User: Much of this site is hydrophobic helix surface, with charged and polar side chains along its edge. How does a binder cover the greasy part while suiting that edge? The target is a thiol-disulfide oxidoreductase from an unclassified Bdellovibrionales bacterium, possibly just one domain of it.

Target: MDKLTILYDGKCFMCENRVRHFLKLDKANVLTGQDYTQAEFDVSVYHLKMSDVDKYMHSIDSQGNVYQGIDTFIEIFKRIPKYKTLSRLLKLPLIKTIAQGFYHILAVYIRPRLPKRNCSKNVCQ

Starting minibinder, 66 residues: DDDDDDRERRERRIERILLRILLRMMDIFLEILFLRLPRRGSSKVAFRIYRIIRRVMRFFIHVIFN

A model of the two together, with the target as the first chain:
Amino acid sequence: MDKLTILYDGKCFMCENRVRHFLKLDKANVLTGQDYTQAEFDVSVYHLKMSDVDKYMHSIDSQGNVYQGIDTFIEIFKRIPKYKTLSRLLKLPLIKTIAQGFYHILAVYIRPRLPKRNCSKNVCQ
Amino acid sequence: DDDDDDRERRERRIERILLRILLRMMDIFLEILFLRLPRRGSSKVAFRIYRIIRRVMRFFIHVIFN
């Protein structure tokens, strides 16, 4: 599988803990996590708006294709053998629609109300 | 080090609470969705589809939060 860069919110513990879990399972080293809250991060390199990146989790493959929301999780799971069957099931239209609706609730209503980590440039990691 | 342990403990507690809430929300959502669909033919088929979807969605939630 080609490489995938996952854009995540390093101040959101739920997001970072999930990405860290996926990176731990990535034995082929094809997944990379990029914390978009770091000062050095430049979202314009990927032709994205920060408001969109902060709303839904995004990922970019080595060909420059951009994925968001459930599509990001499908692409992650395709690259992790343990979750490969889940990735196939999430592509089914009914299952994908339900997952997208649930992810929208999580991303828009639940995640912003969670406590954020207190990060400085040197301490967040 | 104590601050890191306390932070991790709080984070895991919140994640476990969220997992339980989201699983319950998914169960309720699917019950409502399948009760509102028109039933034509055998109700066994609709219930079987419901069970498969519920199992897949609960697994997905576990993957996201566990």

Model: It has to match both shape and polarity, and it has two helices to do it with. All structures and binding changes here are computed predictions, not laboratory measurements. Each variant is compared with the parent sequence, meaning the best design so far.

User: Take V to F at position 63, in the binder's second helix. The valine packs on the target's F22, F77, Y83 and L86, and its backbone hydrogen-bonds to R18. Does the binder attach better?

Model: No, it is predicted to attach less well. F63 keeps Y83, now with a backbone hydrogen bond, and L86, but loses the target's F22, F77 and R18. The ring is probably too bulky for the valine's niche. V63 stays.

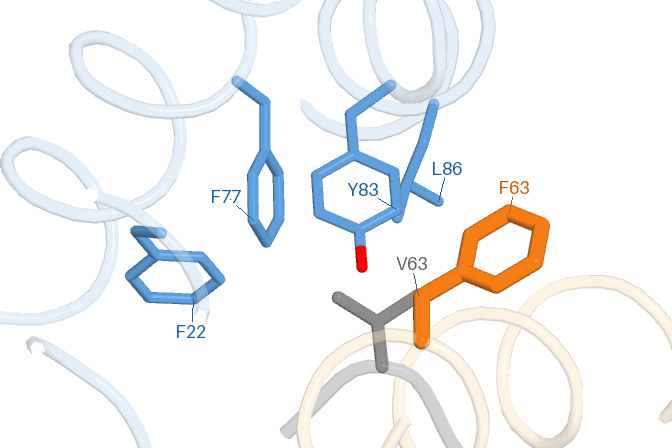
V to F at position 63 beside the target's F22, F77, Y83 and L86, with the old side chain gray, the new one orange and target residues blue. Only one of the repeated predictions is pictured each time, with dashes for its possible hydrogen bonds; the discussion ignores those that don't recur across predictions.

User: Would I to V at position 61 change binding? This second-helix isoleucine rests on the target's F102.

Model: No, predicted binding is essentially the same. Valine still reaches F102, which may be why the trim is tolerated, though a few contacts elsewhere lapse. The parent sequence is unchanged.

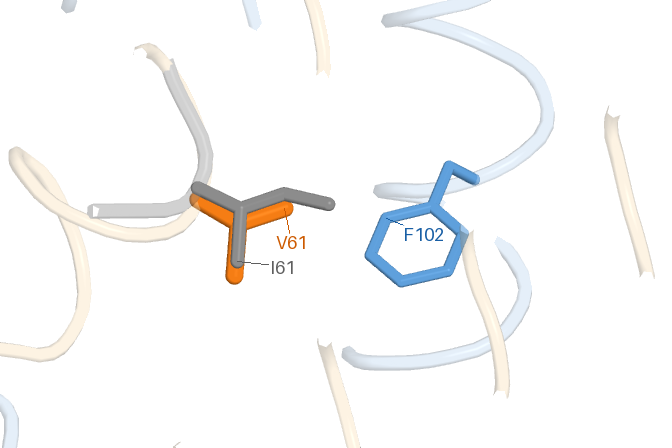
I to V at position 61, with the target's F102.

User: M26, in the binder's first helix, lies against the target's I98 and F102. Does binding rise with M to Y at position 26?

Model: No, predicted binding falls sharply, and no reliable bound arrangement emerges. Possibly a rigid ring with a hydroxyl cannot fit where flexible methionine does. M26 is kept.

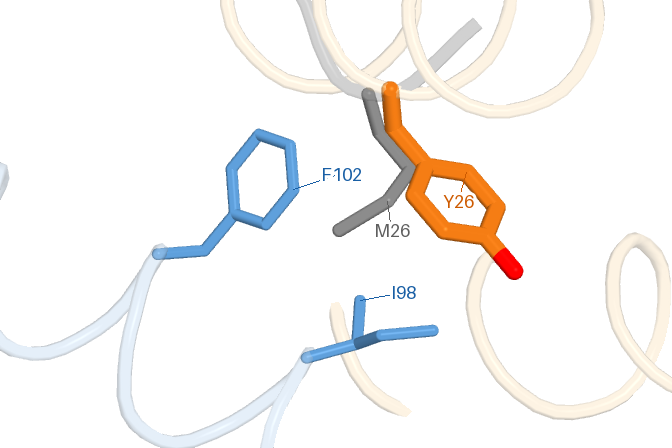
M to Y at position 26, with the target's I98 and F102.

User: Is L to M at position 33, together with F to N at position 60, an upgrade? L33 touches the target's I98, while F60 nestles among I70, F77, L86 and L90.

Model: No, a predicted downgrade, so neither is kept. M33 makes no lasting contact, and N60 retains only the target's L86. A small amide likely fills that hydrophobic pocket poorly, but the two effects cannot be separated.

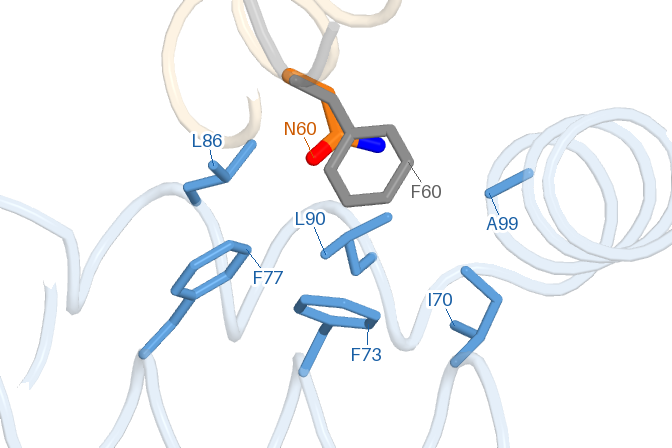
F to N at position 60, with the target's I70, F73, F77, L86, L90 and A99.

User: The binder's terminal asparagine only grazes the target's R18. Does N to Q at position 66 improve binding?

Model: Yes, predicted binding improves. Q66 makes a backbone hydrogen bond to R18, and the binder's E15 gains a salt bridge to the same arginine. The longer residue may let the tail settle better against this polar edge. This variant becomes the parent sequence.

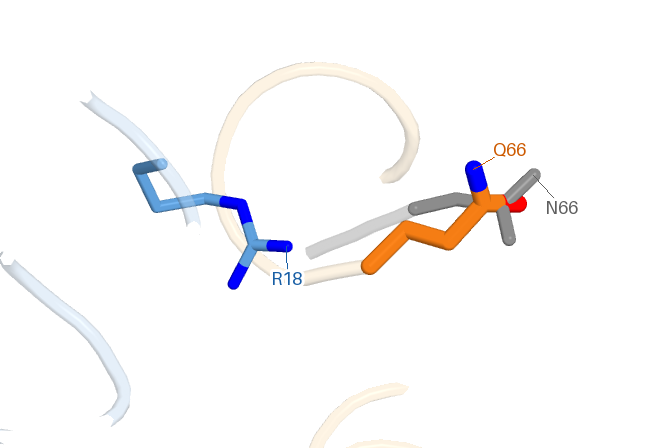
N to Q at position 66, with the target's R18.

User: With I to E at position 61, replacing the isoleucine on the target's F102, is the binder tighter or looser?

Model: Far looser, by prediction, with no dependable placement on the target. Valine's hydrocarbon is tolerated here, whereas a carboxylate probably pays heavily for shedding water against an aromatic ring. I61 remains.

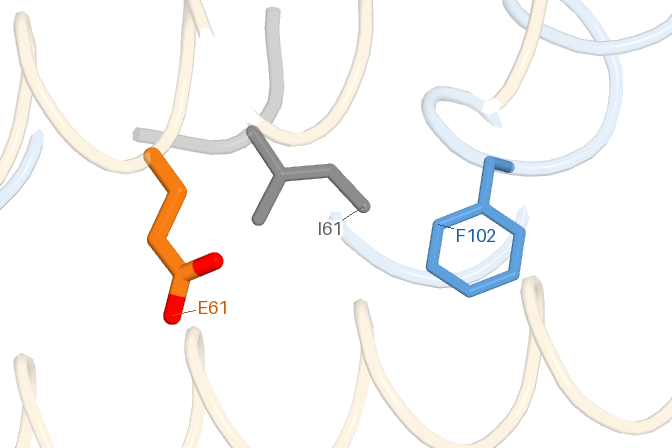
I to E at position 61, laid onto the earlier design's pose, with the target's F102.

User: In the first helix, E15 touches the target's F13, hydrogen-bonds to N17 and pairs with R18. Does the binder attach better after E to W at position 15?

Model: No, it is expected to attach less well. W15 lies against the target's M14, L106, I110 and L114, but the glutamate's polar links go, as does the salt bridge from binder E11 to target R117. The bulky ring may unsettle its neighbours despite adding hydrophobic contact. The substitution is dropped.

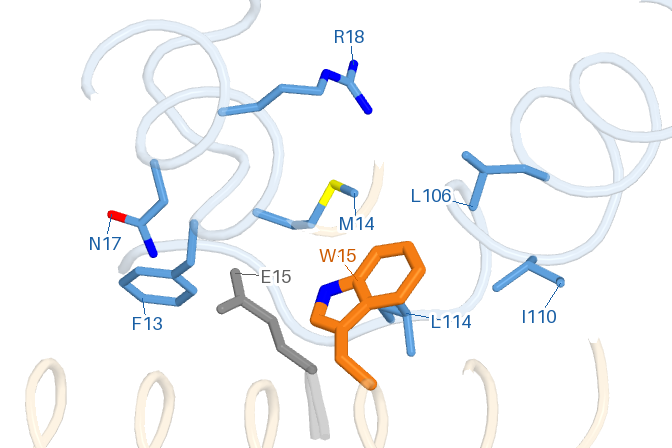
E to W at position 15, with the target's F13, M14, N17, R18, L106, I110 and L114.

User: Would I to V at position 61, again beside the target's F102, make a difference now that the parent sequence carries Q66?

Model: Yes, the modelled binding is weaker. Valine still touches F102, but the bridge from binder E15 to target R18 disappears. The contacts do not clearly explain the differing outcomes, though a neutral substitution may not stay neutral in another background. I61 stays.

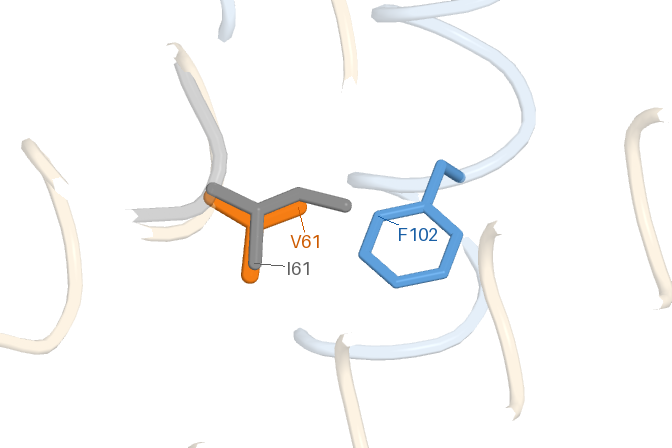
I to V at position 61 in the Q66 background, with the target's F102.

User: Consider E to Q at position 11 with M to I at position 57. E11 touches the target's F13 and pairs with R117, while M57 sits on I98 and A99. Does binding rise?

Model: No, it is predicted to fall. Q11 keeps the target's F13 without the salt bridge, and I57 adds I95 to methionine's partners. The lost charge is a plausible cause, but either substitution could be responsible. Neither carries forward.

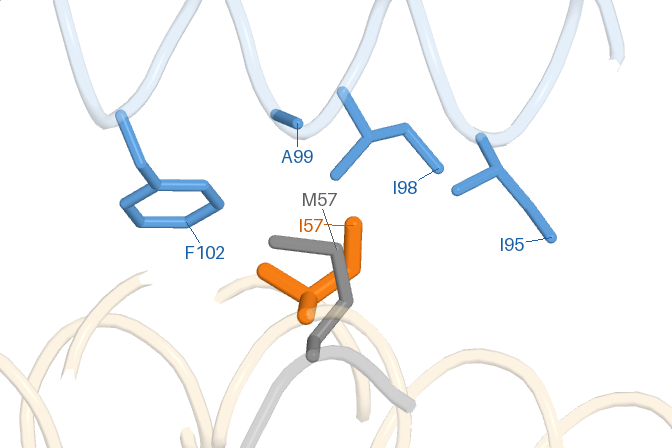
M to I at position 57, with the target's I95, I98, A99 and F102.

User: Is E to K at position 15 an upgrade? It reverses the charge of the glutamate that meets the target's F13, N17 and R18.

Model: Yes, a predicted upgrade. K15 gives up those partners and packs on the target's M14, while binder M25 gains target I110 and binder F29 gains G101 and F102. The salt bridge seems dispensable, and a slender chain with a charged tip may suit this edge better than tryptophan's ring. K15 joins the parent sequence.

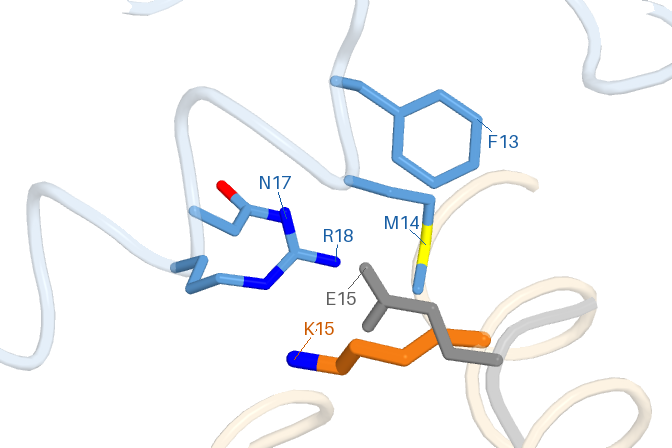
E to K at position 15, with the target's F13, M14, N17 and R18.

User: The binder's F34, in the first helix, has no consistent target contact. Does F to N at position 34 improve binding?

Model: No, computed binding declines. N34 makes no lasting contact either, so the cause looks indirect. Asparagine favors helices less, and distant binder E11 loses the target's F13 and R117, but the contacts leave the reason unclear. F34 is retained.

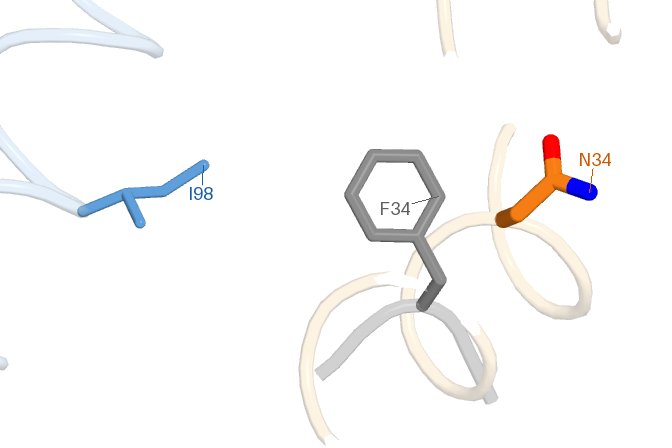
F to N at position 34, with the target's I98.

User: What about M to E at position 26 plus L to E at position 30? They currently rest on the target's F102 and I98, respectively. Tighter or looser?

Model: Much looser in the prediction, which finds no trustworthy complex. Two carboxylates probably suit this nonpolar patch badly, though their shares of the loss are unknown. Both substitutions are discarded.

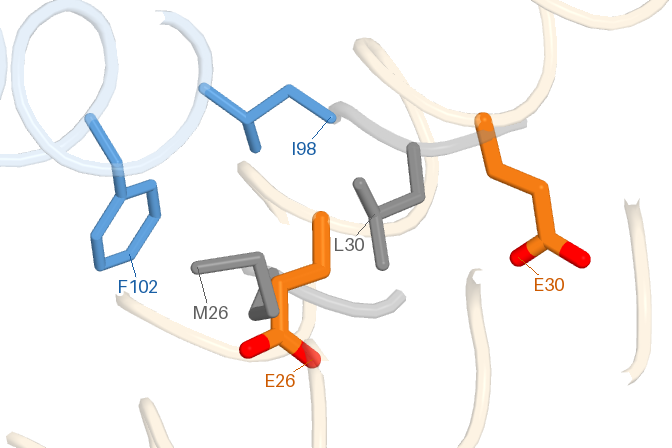
M to E at position 26 and L to E at position 30, laid onto the earlier design's pose, with the target's I98 and F102.

User: Does the binder attach better after K to R at position 15, where lysine touches the target's M14?

Model: Yes, it is predicted to attach better. R15 spans the target's F13, M14 and N17, and binder Q66 gains hydrogen bonds with N17 and H21. Arginine keeps the flexible chain and positive charge, and its flat tip probably covers more of this edge. R15 enters the parent sequence.

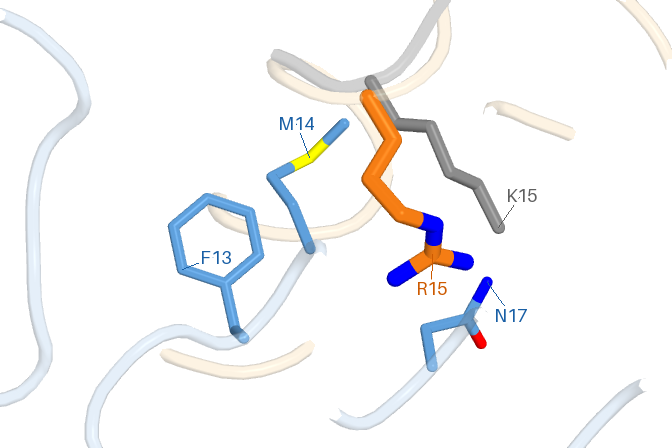
K to R at position 15, with the target's F13, M14 and N17.

User: Would E to R at position 11 alter binding? That glutamate still touches the target's F13 and pairs with R117.

Model: Yes, predicted binding is far weaker. R11 holds no stable contact, and binder I14 slips off the target's F13. Repulsion from R117 is a likely contributor, consistent with the milder loss in the variant carrying neutral Q11. E11 stays.

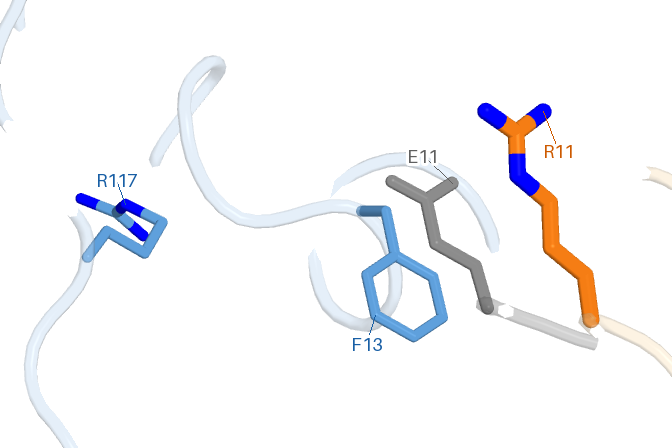
E to R at position 11, with the target's F13 and R117.

User: Near the end of the second helix, I64 packs on the target's F73, and its backbone hydrogen-bonds to R18. Does binding rise with I to R at position 64?

Model: No, it falls steeply in the prediction. The binder adopts a different pose, with R64 merely brushing the target's L94. A positive charge is probably unwelcome between F73 and R18. The substitution is not kept.

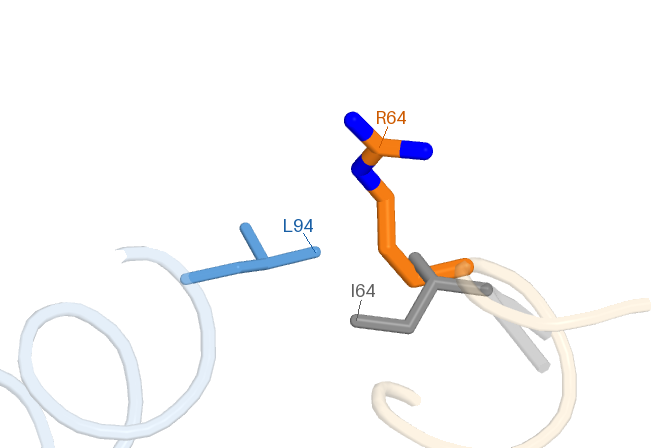
I to R at position 64, with the old binder laid onto the new pose and the target's L94 drawn.

User: Is R to L at position 7, with I to L at position 64, an upgrade? R7, in the first helix, hardly reaches the target's Q125, and I64 meets F73 and R18.

Model: Yes, a predicted upgrade, and both are kept. The pose shifts, and L7 settles on the target's F13. L64 keeps the backbone hydrogen bond and packs on the target's R18, F73, F102 and L106. Both plausibly improve hydrophobic fit, but neither can be credited alone.

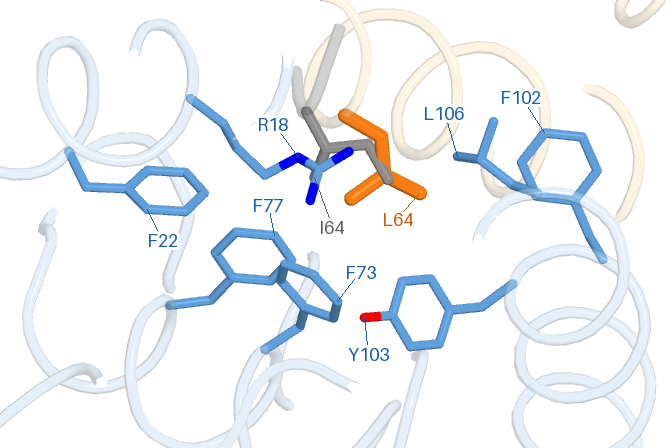
I to L at position 64, with the target's R18, F22, F73, F77, F102, Y103 and L106.

User: Which design is best overall?

Model: That last variant, carrying L7, R15, L64 and Q66. Its predicted binding is far better than the starting design's, and its interface is modelled with confidence.

Final sequence: DDDDDDLERRERRIRRILLRILLRMMDIFLEILFLRLPRRGSSKVAFRIYRIIRRVMRFFIHVLFQ

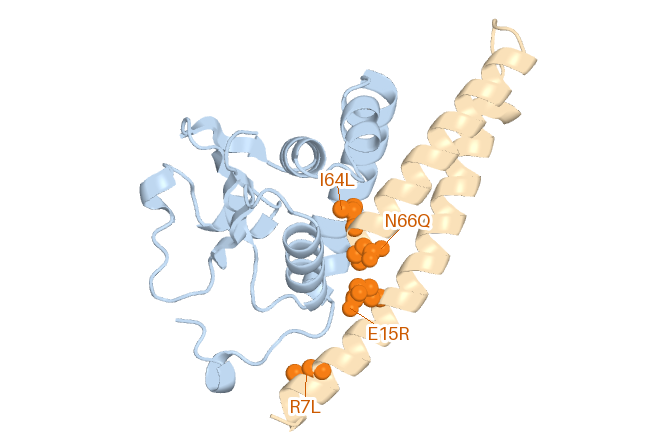
The whole final complex, with the target pale blue, the binder pale orange and side chains that differ from the start as orange spheres.

User: So what does this target want from a binder?

Model: The predictions favor a well-fitted hydrophobic core. Binder M26, L30, M57 and I61 cover the target's I98 and F102, while F60 fills the pocket around F77 and L86. Compact valine suits binder position 63, and leucine fits at 64. Phenylalanine is preferred to asparagine at 34, and it touches the target's L94 in the final complex.

At the edge, they favor arginine at binder position 15, glutamine at 66 and glutamate at 11, although its bridge to the target's R117 is absent from the final pose. Binder L7 lies on the target's F13, and the acidic D1 and D3, never varied, pair with the target's K121.

They disfavor charge at binder positions 61 and 64 or at 26 and 30 together, arginine at 11, and the bulky rings tried at 15, 26 and 63.